# Designing a minibinder for a stress-response A/B barrel protein

The target was a stress-response A/B barrel domain-containing protein from the Terrabacteria group, or possibly one domain of it.

Target sequence: MLRHVVMFGWKPEVPAEKVREIEDAFRALPARIPQVAAFEWGTDVSVQGFSRGFTHCFVVSFASEADRDGYQAHPDHQAFIALSRPNVAQLLTFDYFTTT

Starting binder, 93 residues: SVRARIARRLAERARRELRRHGIELDFRPADRPDEVAVSVSREQNGDQAGPLAVLRAPESPQEGEGQLKLLLIKAYRAVGDNARADEIAEDFF

Structure prediction before any mutation:
């Protein structure tokens, strides 16, 4: 399984309503993009305080690199980028294969 | 097939763009006859073992542009041109 991890920290001027709009748009992608094998997300609840301004973490799972590539090329994914990117102060992506 | 030719034309667009920067792509058959496997040439790829991408006919022009951008990012990374890769990748996550 390939895990595609995306973390966001939002610009300070972005209102909560916009953040919810982006959350809803991301959550809608798995139903529209058949390459997505699993999807989960949440907001930071860590006690250590080392989140560095990141508040959101999304994990999109794929059966293969080819499926991840198809997801990233999908027009609905591109529309999501157009919605979300202007509001992002910090972006982290991290991709790994599970060991099992 | 028509789908295989469309996929190959997409690969040819990437080849033309990358040649402008001294990067040569090799095309090979994929596991499926309607797909194209694409790699940076062995002279430039170092020890990269597999293809950069497997292309297939896009369902829309927007999907085709997405496939192209992803292939360009991978090719620039493979030859160590992170500056050009980063320019494209800023709008691709």
């Amino acid at each position: 399984m390939l895990r595609h991890v995306v973390m966001f920290g939002w610009k300070p001027e972005v209102p909560a309503e916009k953040v919810r709009e982006i959350e809803d748009a991301f959550r809608a992608l798995p139903a529209r993009i058949p390459q997505v094998a699993a999807f989960e997300w949440g907001t930071d609840v860590s006690v250590q305080g080392f989140s560095r301004g990141f508040t959101h973490c999304f994990v999109v799972s794929f059966a293969s690199e080819a499926d991840r590539d198809g997801y990233q090329a999908h027009p609905d994914h591109q529309a999501f980028i157009a919605l979300s990117r202007p509001n992002v102060a910090q972006l982290l992506t991290f991709d790994y294969f599970t060991t099992t | 097939s028509v789908r295989a030719r469309i996929a190959r034309r997409l690969a040819e667009r990437a080849r033309r763009e990358l040649r402008r920067h001294g990067i040569e792509l090799d095309f090979r058959p994929a596991d499926r006859p309607d797909e194209v496997a694409v790699s940076v040439s062995r002279e430039q790829n170092g020890d990269q073992a597999g293809p950069l991408a497997v292309l297939r006919a896009p369902e829309s022009p927007q999907e085709g542009e997405g496939q192209l951008k992803l292939l360009l990012i991978k090719a620039y990374r493979a030859v160590g041109d992170n500056a050009r890769a980063d320019e494209i990748a800023e709008d691709f996550f």

The site on the target combined helical residues from D69 to R85, the loop residue V88, and the strand residues H4, V6, F8, L91 and T93. The binder met it with its second helix, the end of its third helix and its C-terminal tail. All structures and binding effects described here were computed, not measured.

Each design was made from the best design so far and compared with it. Mutated positions always belong to the binder.

## Design 1: F92→L

In the binder's tail, F92 rested against the target's Q72. With leucine there, the design was predicted to bind worse and was dropped. No reliable complex emerged, so any loss of packing from the smaller side chain remained conjecture.

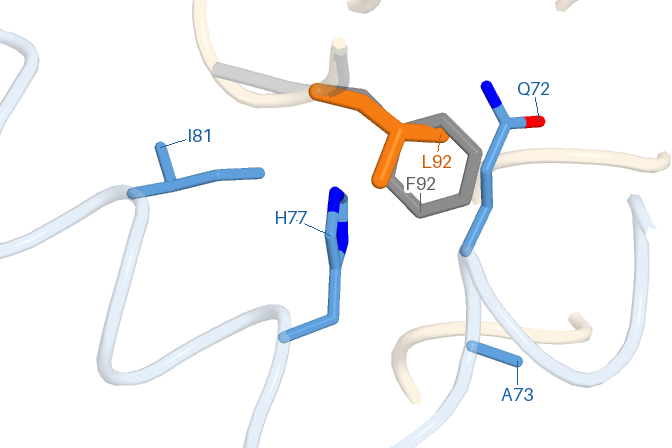
F92→L beside target Q72, A73, H77 and I81, with the old side chain gray, the new one orange and target residues blue. These views use one predicted model apiece and draw its polar contacts as dashes; the description keeps to bonds found in a majority of the models.

## Design 2: A89→E + F92→A + F93→W

A89, in helix 3, had no steady target contact, while F92 touched Q72. The terminal F93 packed against the target's F8, I81, R85 and L91, and its backbone hydrogen-bonded to H4. Predicted binding was much weaker, and the set was discarded. The binder could not be placed with confidence. Alanine may have offered too little surface or tryptophan too much bulk, but neither was tested alone.

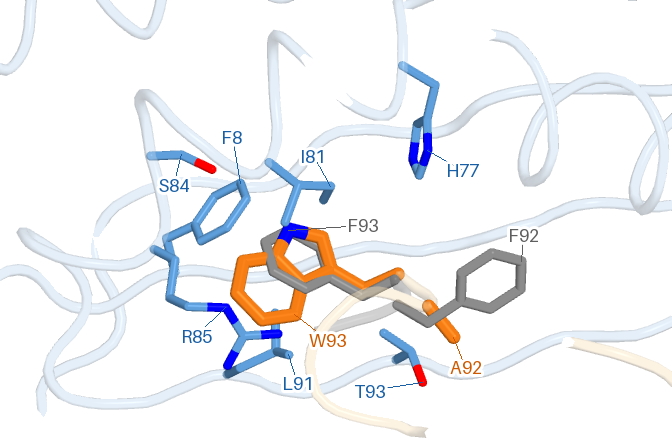
F93→W and F92→A near target F8, H77, I81, R85 and L91.

## Design 3: F93→K

This mutation replaced only the ring lying among the target's F8, I81, R85 and L91. The design was predicted to bind far more weakly and was rejected. Its placement was uncertain, but a positive charge would plausibly suit neither the hydrophobic pocket nor the neighboring arginine.

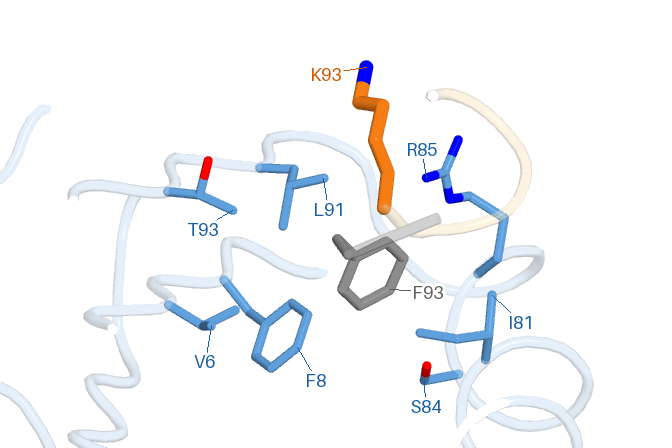
F93→K laid onto the earlier design's pose, among target F8, I81, R85 and L91.

## Design 4: A14→I + S60→T + E63→Q

A14, in helix 1, made no lasting target contact. The loop residue S60 grazed the target's P75, and E63 in helix 2 packed against it. The combination was predicted to bind worse, leaving the starting design in place. Without a dependable model of the complex, the loss could not be traced to any one mutation.

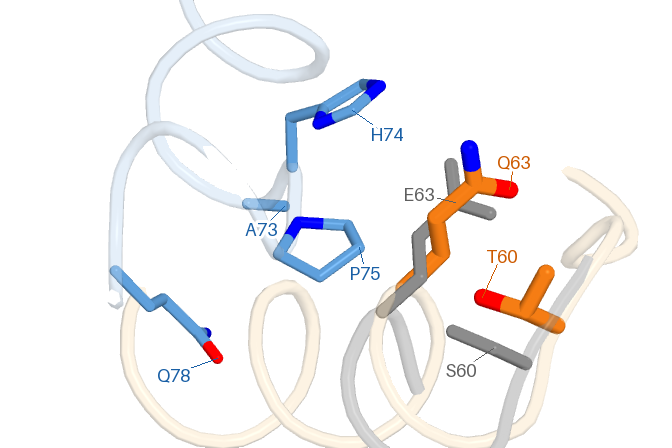
E63→Q and S60→T near target A73, H74, P75 and Q78.

## Design 5: D91→W

At the end of helix 3, D91 only brushed the target's I81 and R85. The tryptophan variant was predicted to bind much more tightly and became the best design so far. W91 packed against both residues. Its broad ring probably helped by covering the isoleucine and the long arginine side chain, which a short aspartate could scarcely do.

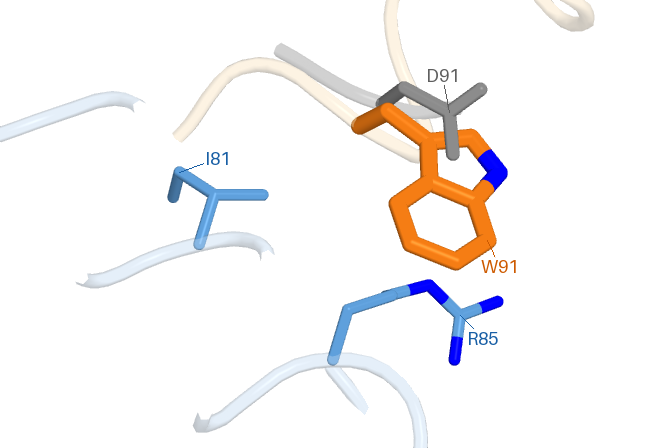
D91→W beside target I81 and R85.

## Design 6: Q67→K + F92→L + F93→Y

Q67, in helix 2, lightly touched the target's A73; F92 lay against Q72, and F93 filled the pocket. Predicted binding was about the same, so design 5 was retained. K67 and L92 kept their predecessors' contacts. Y93 preserved the pocket contacts and added hydrogen bonds to the target's S84 and R85 backbone, plus one from its own backbone to H77. Either these bonds added little or the other mutations offset them.

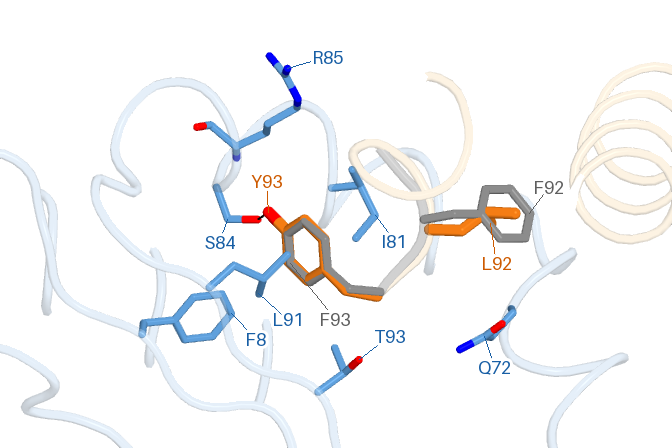
F93→Y and F92→L near target F8, Q72, S84, R85 and L91.

## Design 7: K74→R

From helix 2, K74 formed a salt bridge with the target's D69. Arginine was predicted to bind far worse and was not kept. The bridge survived, but R74 came close to the target's positively charged R68. Binder L70 gained contact with Q72, while E63 lost its packing on P75. Repulsion from R68 may have shifted the helix, despite the mutation conserving charge.

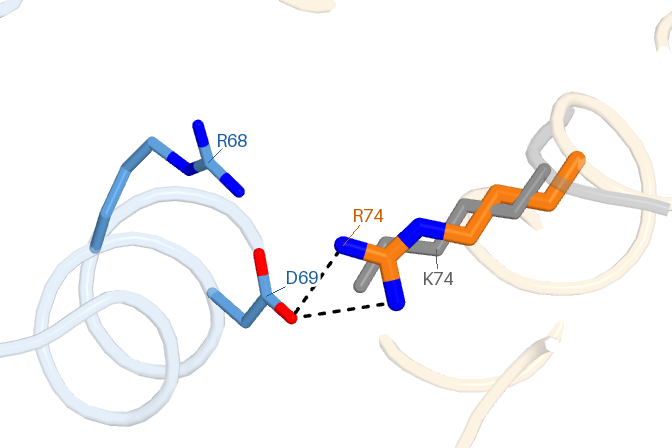
K74→R beside target R68 and D69.

## Design 8: L70→E

L70, also in helix 2, packed against the target's D69. With glutamate, the design was predicted to bind much more weakly and was set aside. No trustworthy arrangement was found, although exchanging a hydrophobic contact for a negative charge beside an aspartate would likely be costly.

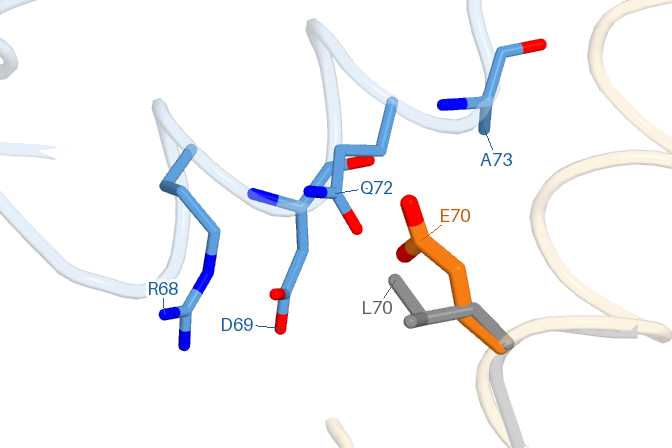
L70→E laid onto the earlier design's pose, near target R68, D69, Q72 and A73.

## Design 9: L70→I + E90→M + F93→I

L70 touched the target's D69, and F93 occupied the pocket. In design 5, E90 of helix 3 held the target's R85 through a backbone hydrogen bond and a salt bridge. The triple mutant was predicted to bind much worse and was abandoned. I70 touched D69, Q72 and A73, but M90 lost the salt bridge, I93 retained only L91, and binder W91 lost I81. The poorly filled pocket was a likely contributor, though the mutations were not separated.

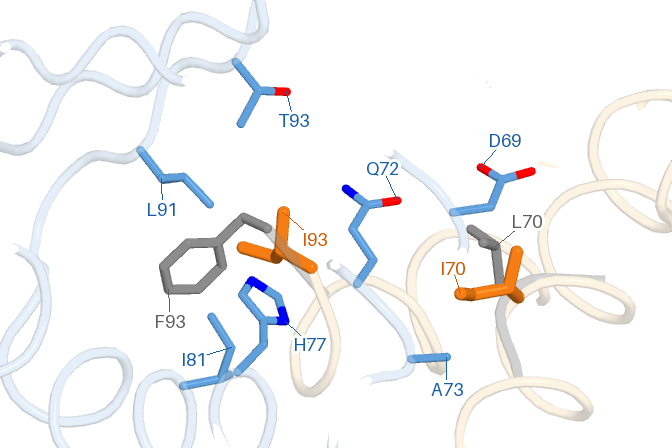
F93→I and L70→I near target D69, Q72, A73, I81 and L91.

## Design 10: F93→V

Here valine alone replaced the ring that reached the target's F8, I81, R85 and L91. The result was predicted to bind far more weakly, and phenylalanine stayed. The complex could not be modelled reliably. Valine was probably too small to span the pocket, suggesting that hydrophobicity alone was insufficient.

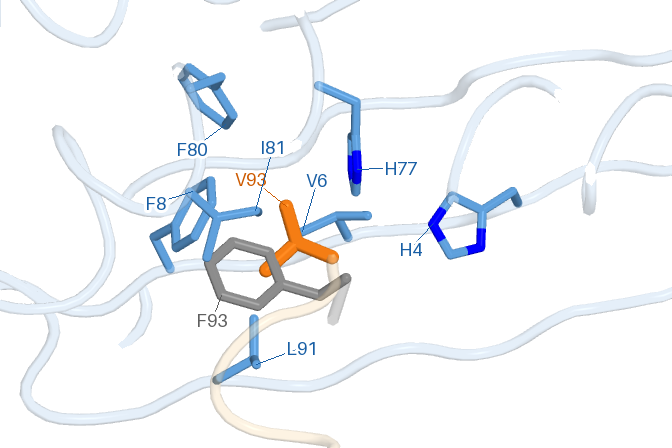
F93→V among target H4, V6, F8, I81 and L91.

## Design 11: Q67→E

Q67 made only glancing contact with the target's A73. Glutamate was predicted to bind worse and was not carried forward. That light contact persisted and did not explain the result. Elsewhere, binder F92 gained packing on Q78, but Q62 lost its backbone hydrogen bond to Q78 and E63 lost P75, suggesting that helix 2 had moved.

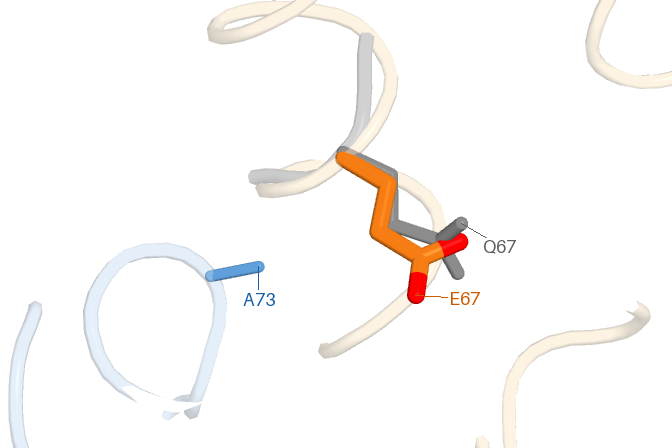
Q67→E beside target A73.

## Design 12: E90→Y

E90 engaged the target's R85 through both its backbone and its charge. Tyrosine left predicted binding essentially unchanged, so design 5 remained the best design so far. Y90 kept the backbone bond and packed against R85, while binder F93 gained contact with V6. Packing apparently compensated for the missing salt bridge.

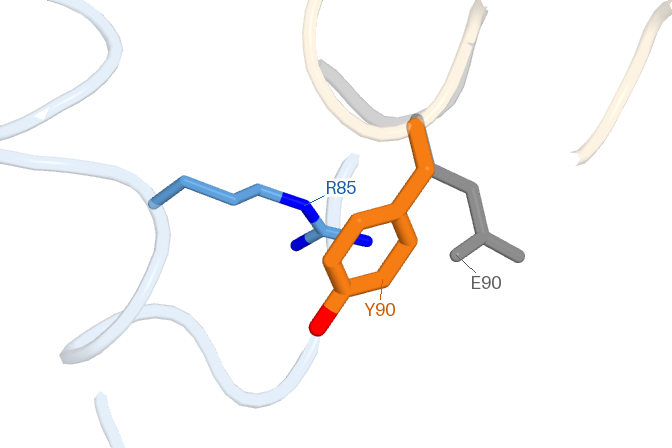
E90→Y beside target R85.

## Design 13: Q62→M + F92→L + F93→Y

Q62, in helix 2, packed on the target's P75 and hydrogen-bonded through its backbone to Q78. F92 touched Q72, and F93 sat in the pocket. This design was predicted to bind better, and all three mutations were carried forward. M62 kept the old contacts and added packing on Q78, L92 still touched Q72, and Y93 again bonded to S84 and the R85 backbone. Design 6 shared the tail mutations without improving, which pointed toward methionine, although that design also carried Q67→K.

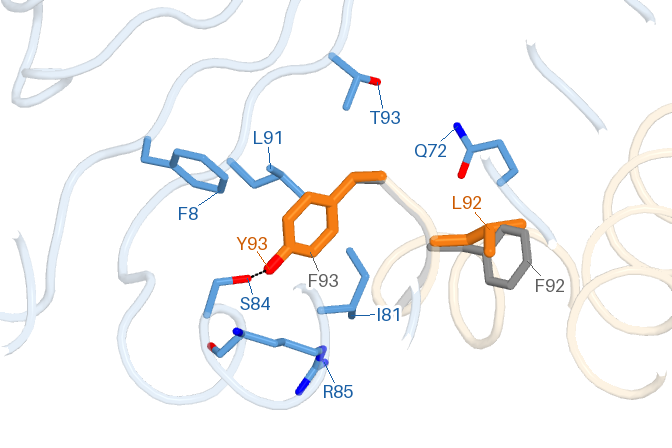
F93→Y and F92→L near target F8, Q72, I81, S84 and R85.

## Design 14: W91→D

In design 13, W91 packed against the target's R85. The return to aspartate was predicted to bind more weakly, so tryptophan stayed. D91 formed a salt bridge with R85, and binder L70 and Y93 gained contacts with Q72 and V6, respectively. As in design 5, covering the arginine with a ring seemed more valuable than pairing with its charge.

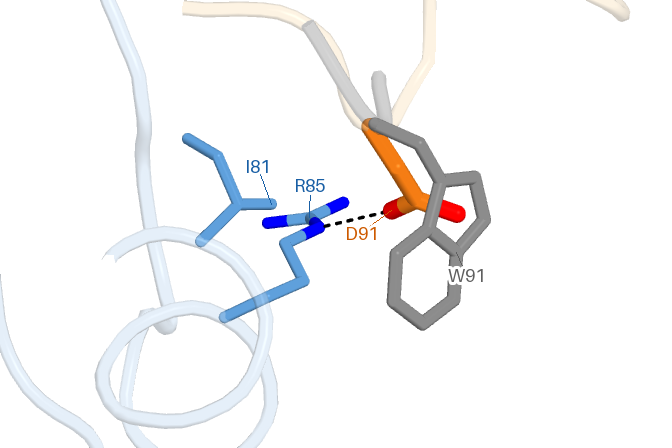
W91→D beside target I81 and R85.

## Design 15: R56→N + Q67→K + E90→N

The loop residue R56 had no steady target contact, Q67 skimmed the target's A73, and E90 held R85. Together, the mutations were predicted to bind more tightly, giving a new best design so far. N90 kept the backbone bond and replaced the salt bridge with a hydrogen bond to R85. N56 remained without steady contact, and K67 still only skimmed A73. The contacts did not clearly explain the gain, and no single mutation could be credited.

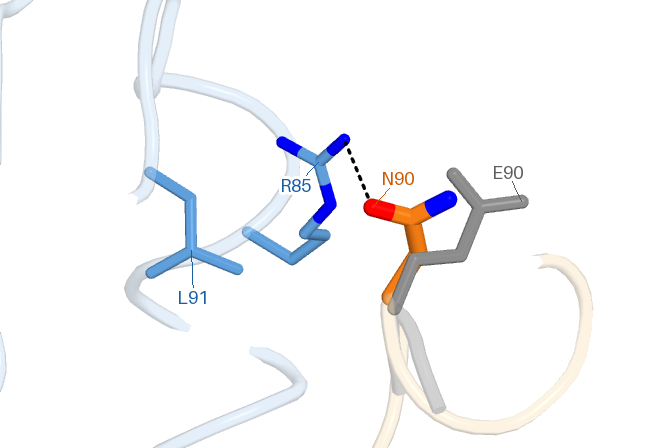
E90→N near target R85 and L91.

## Design 16: K69→R + K74→L + Y93→L

In helix 2, binder K69 grazed the target's Q78, and K74 paired with the target's D69. Y93 filled the pocket and bonded to H4, S84 and R85. The design was predicted to bind far worse and was rejected. No convincing complex was obtained. Removing both the salt bridge and the aromatic ring was a plausible cause, but their shares were unknown.

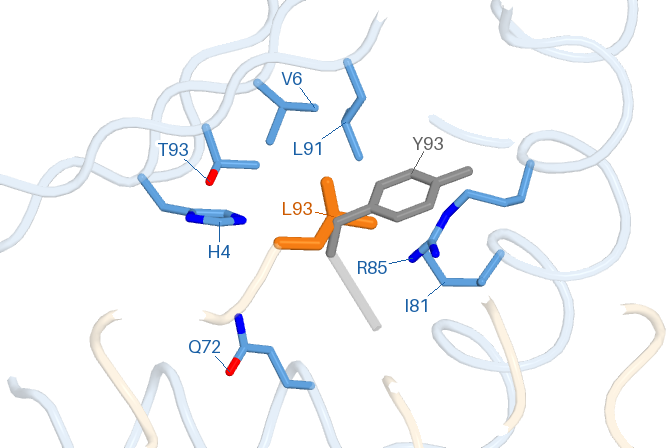
Y93→L among target H4, V6, I81, R85 and L91.

## What the predictions favored

Design 15 was the best overall. It carried R56→N + Q62→M + Q67→K + E90→N + D91→W + F92→L + F93→Y, had a confidently modelled interface, and was predicted to bind much better than the starting design.

Final binder: SVRARIARRLAERARRELRRHGIELDFRPADRPDEVAVSVSREQNGDQAGPLAVLNAPESPMEGEGKLKLLLIKAYRAVGDNARADEIANWLY

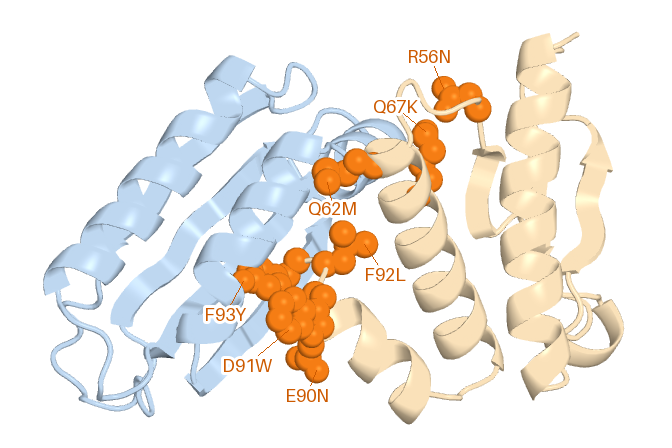
The whole final complex, with the target pale blue, the binder pale orange and side chains that differ from the start as orange spheres.

The predictions favored phenylalanine or tyrosine at binder position 93, filling the target's pocket of F8, I81, R85 and L91. They favored tryptophan over aspartate at 91, lying against R85. Position 90 kept its backbone bond to R85 with varied side chains and did not need a negative charge. Leucine at 92 fared worse alone in the starting binder but was accommodated alongside W91 and Y93.

Along helix 2, the favored arrangement placed M62 against the target's P75 and Q78, E63 against A73 and P75, and hydrophobic L70 beside a salt bridge from K74 to the target's D69. The predictions argued against lysine or small aliphatic side chains at 93, glutamate at 67 or 70, and arginine at 74, where it approached the target's R68.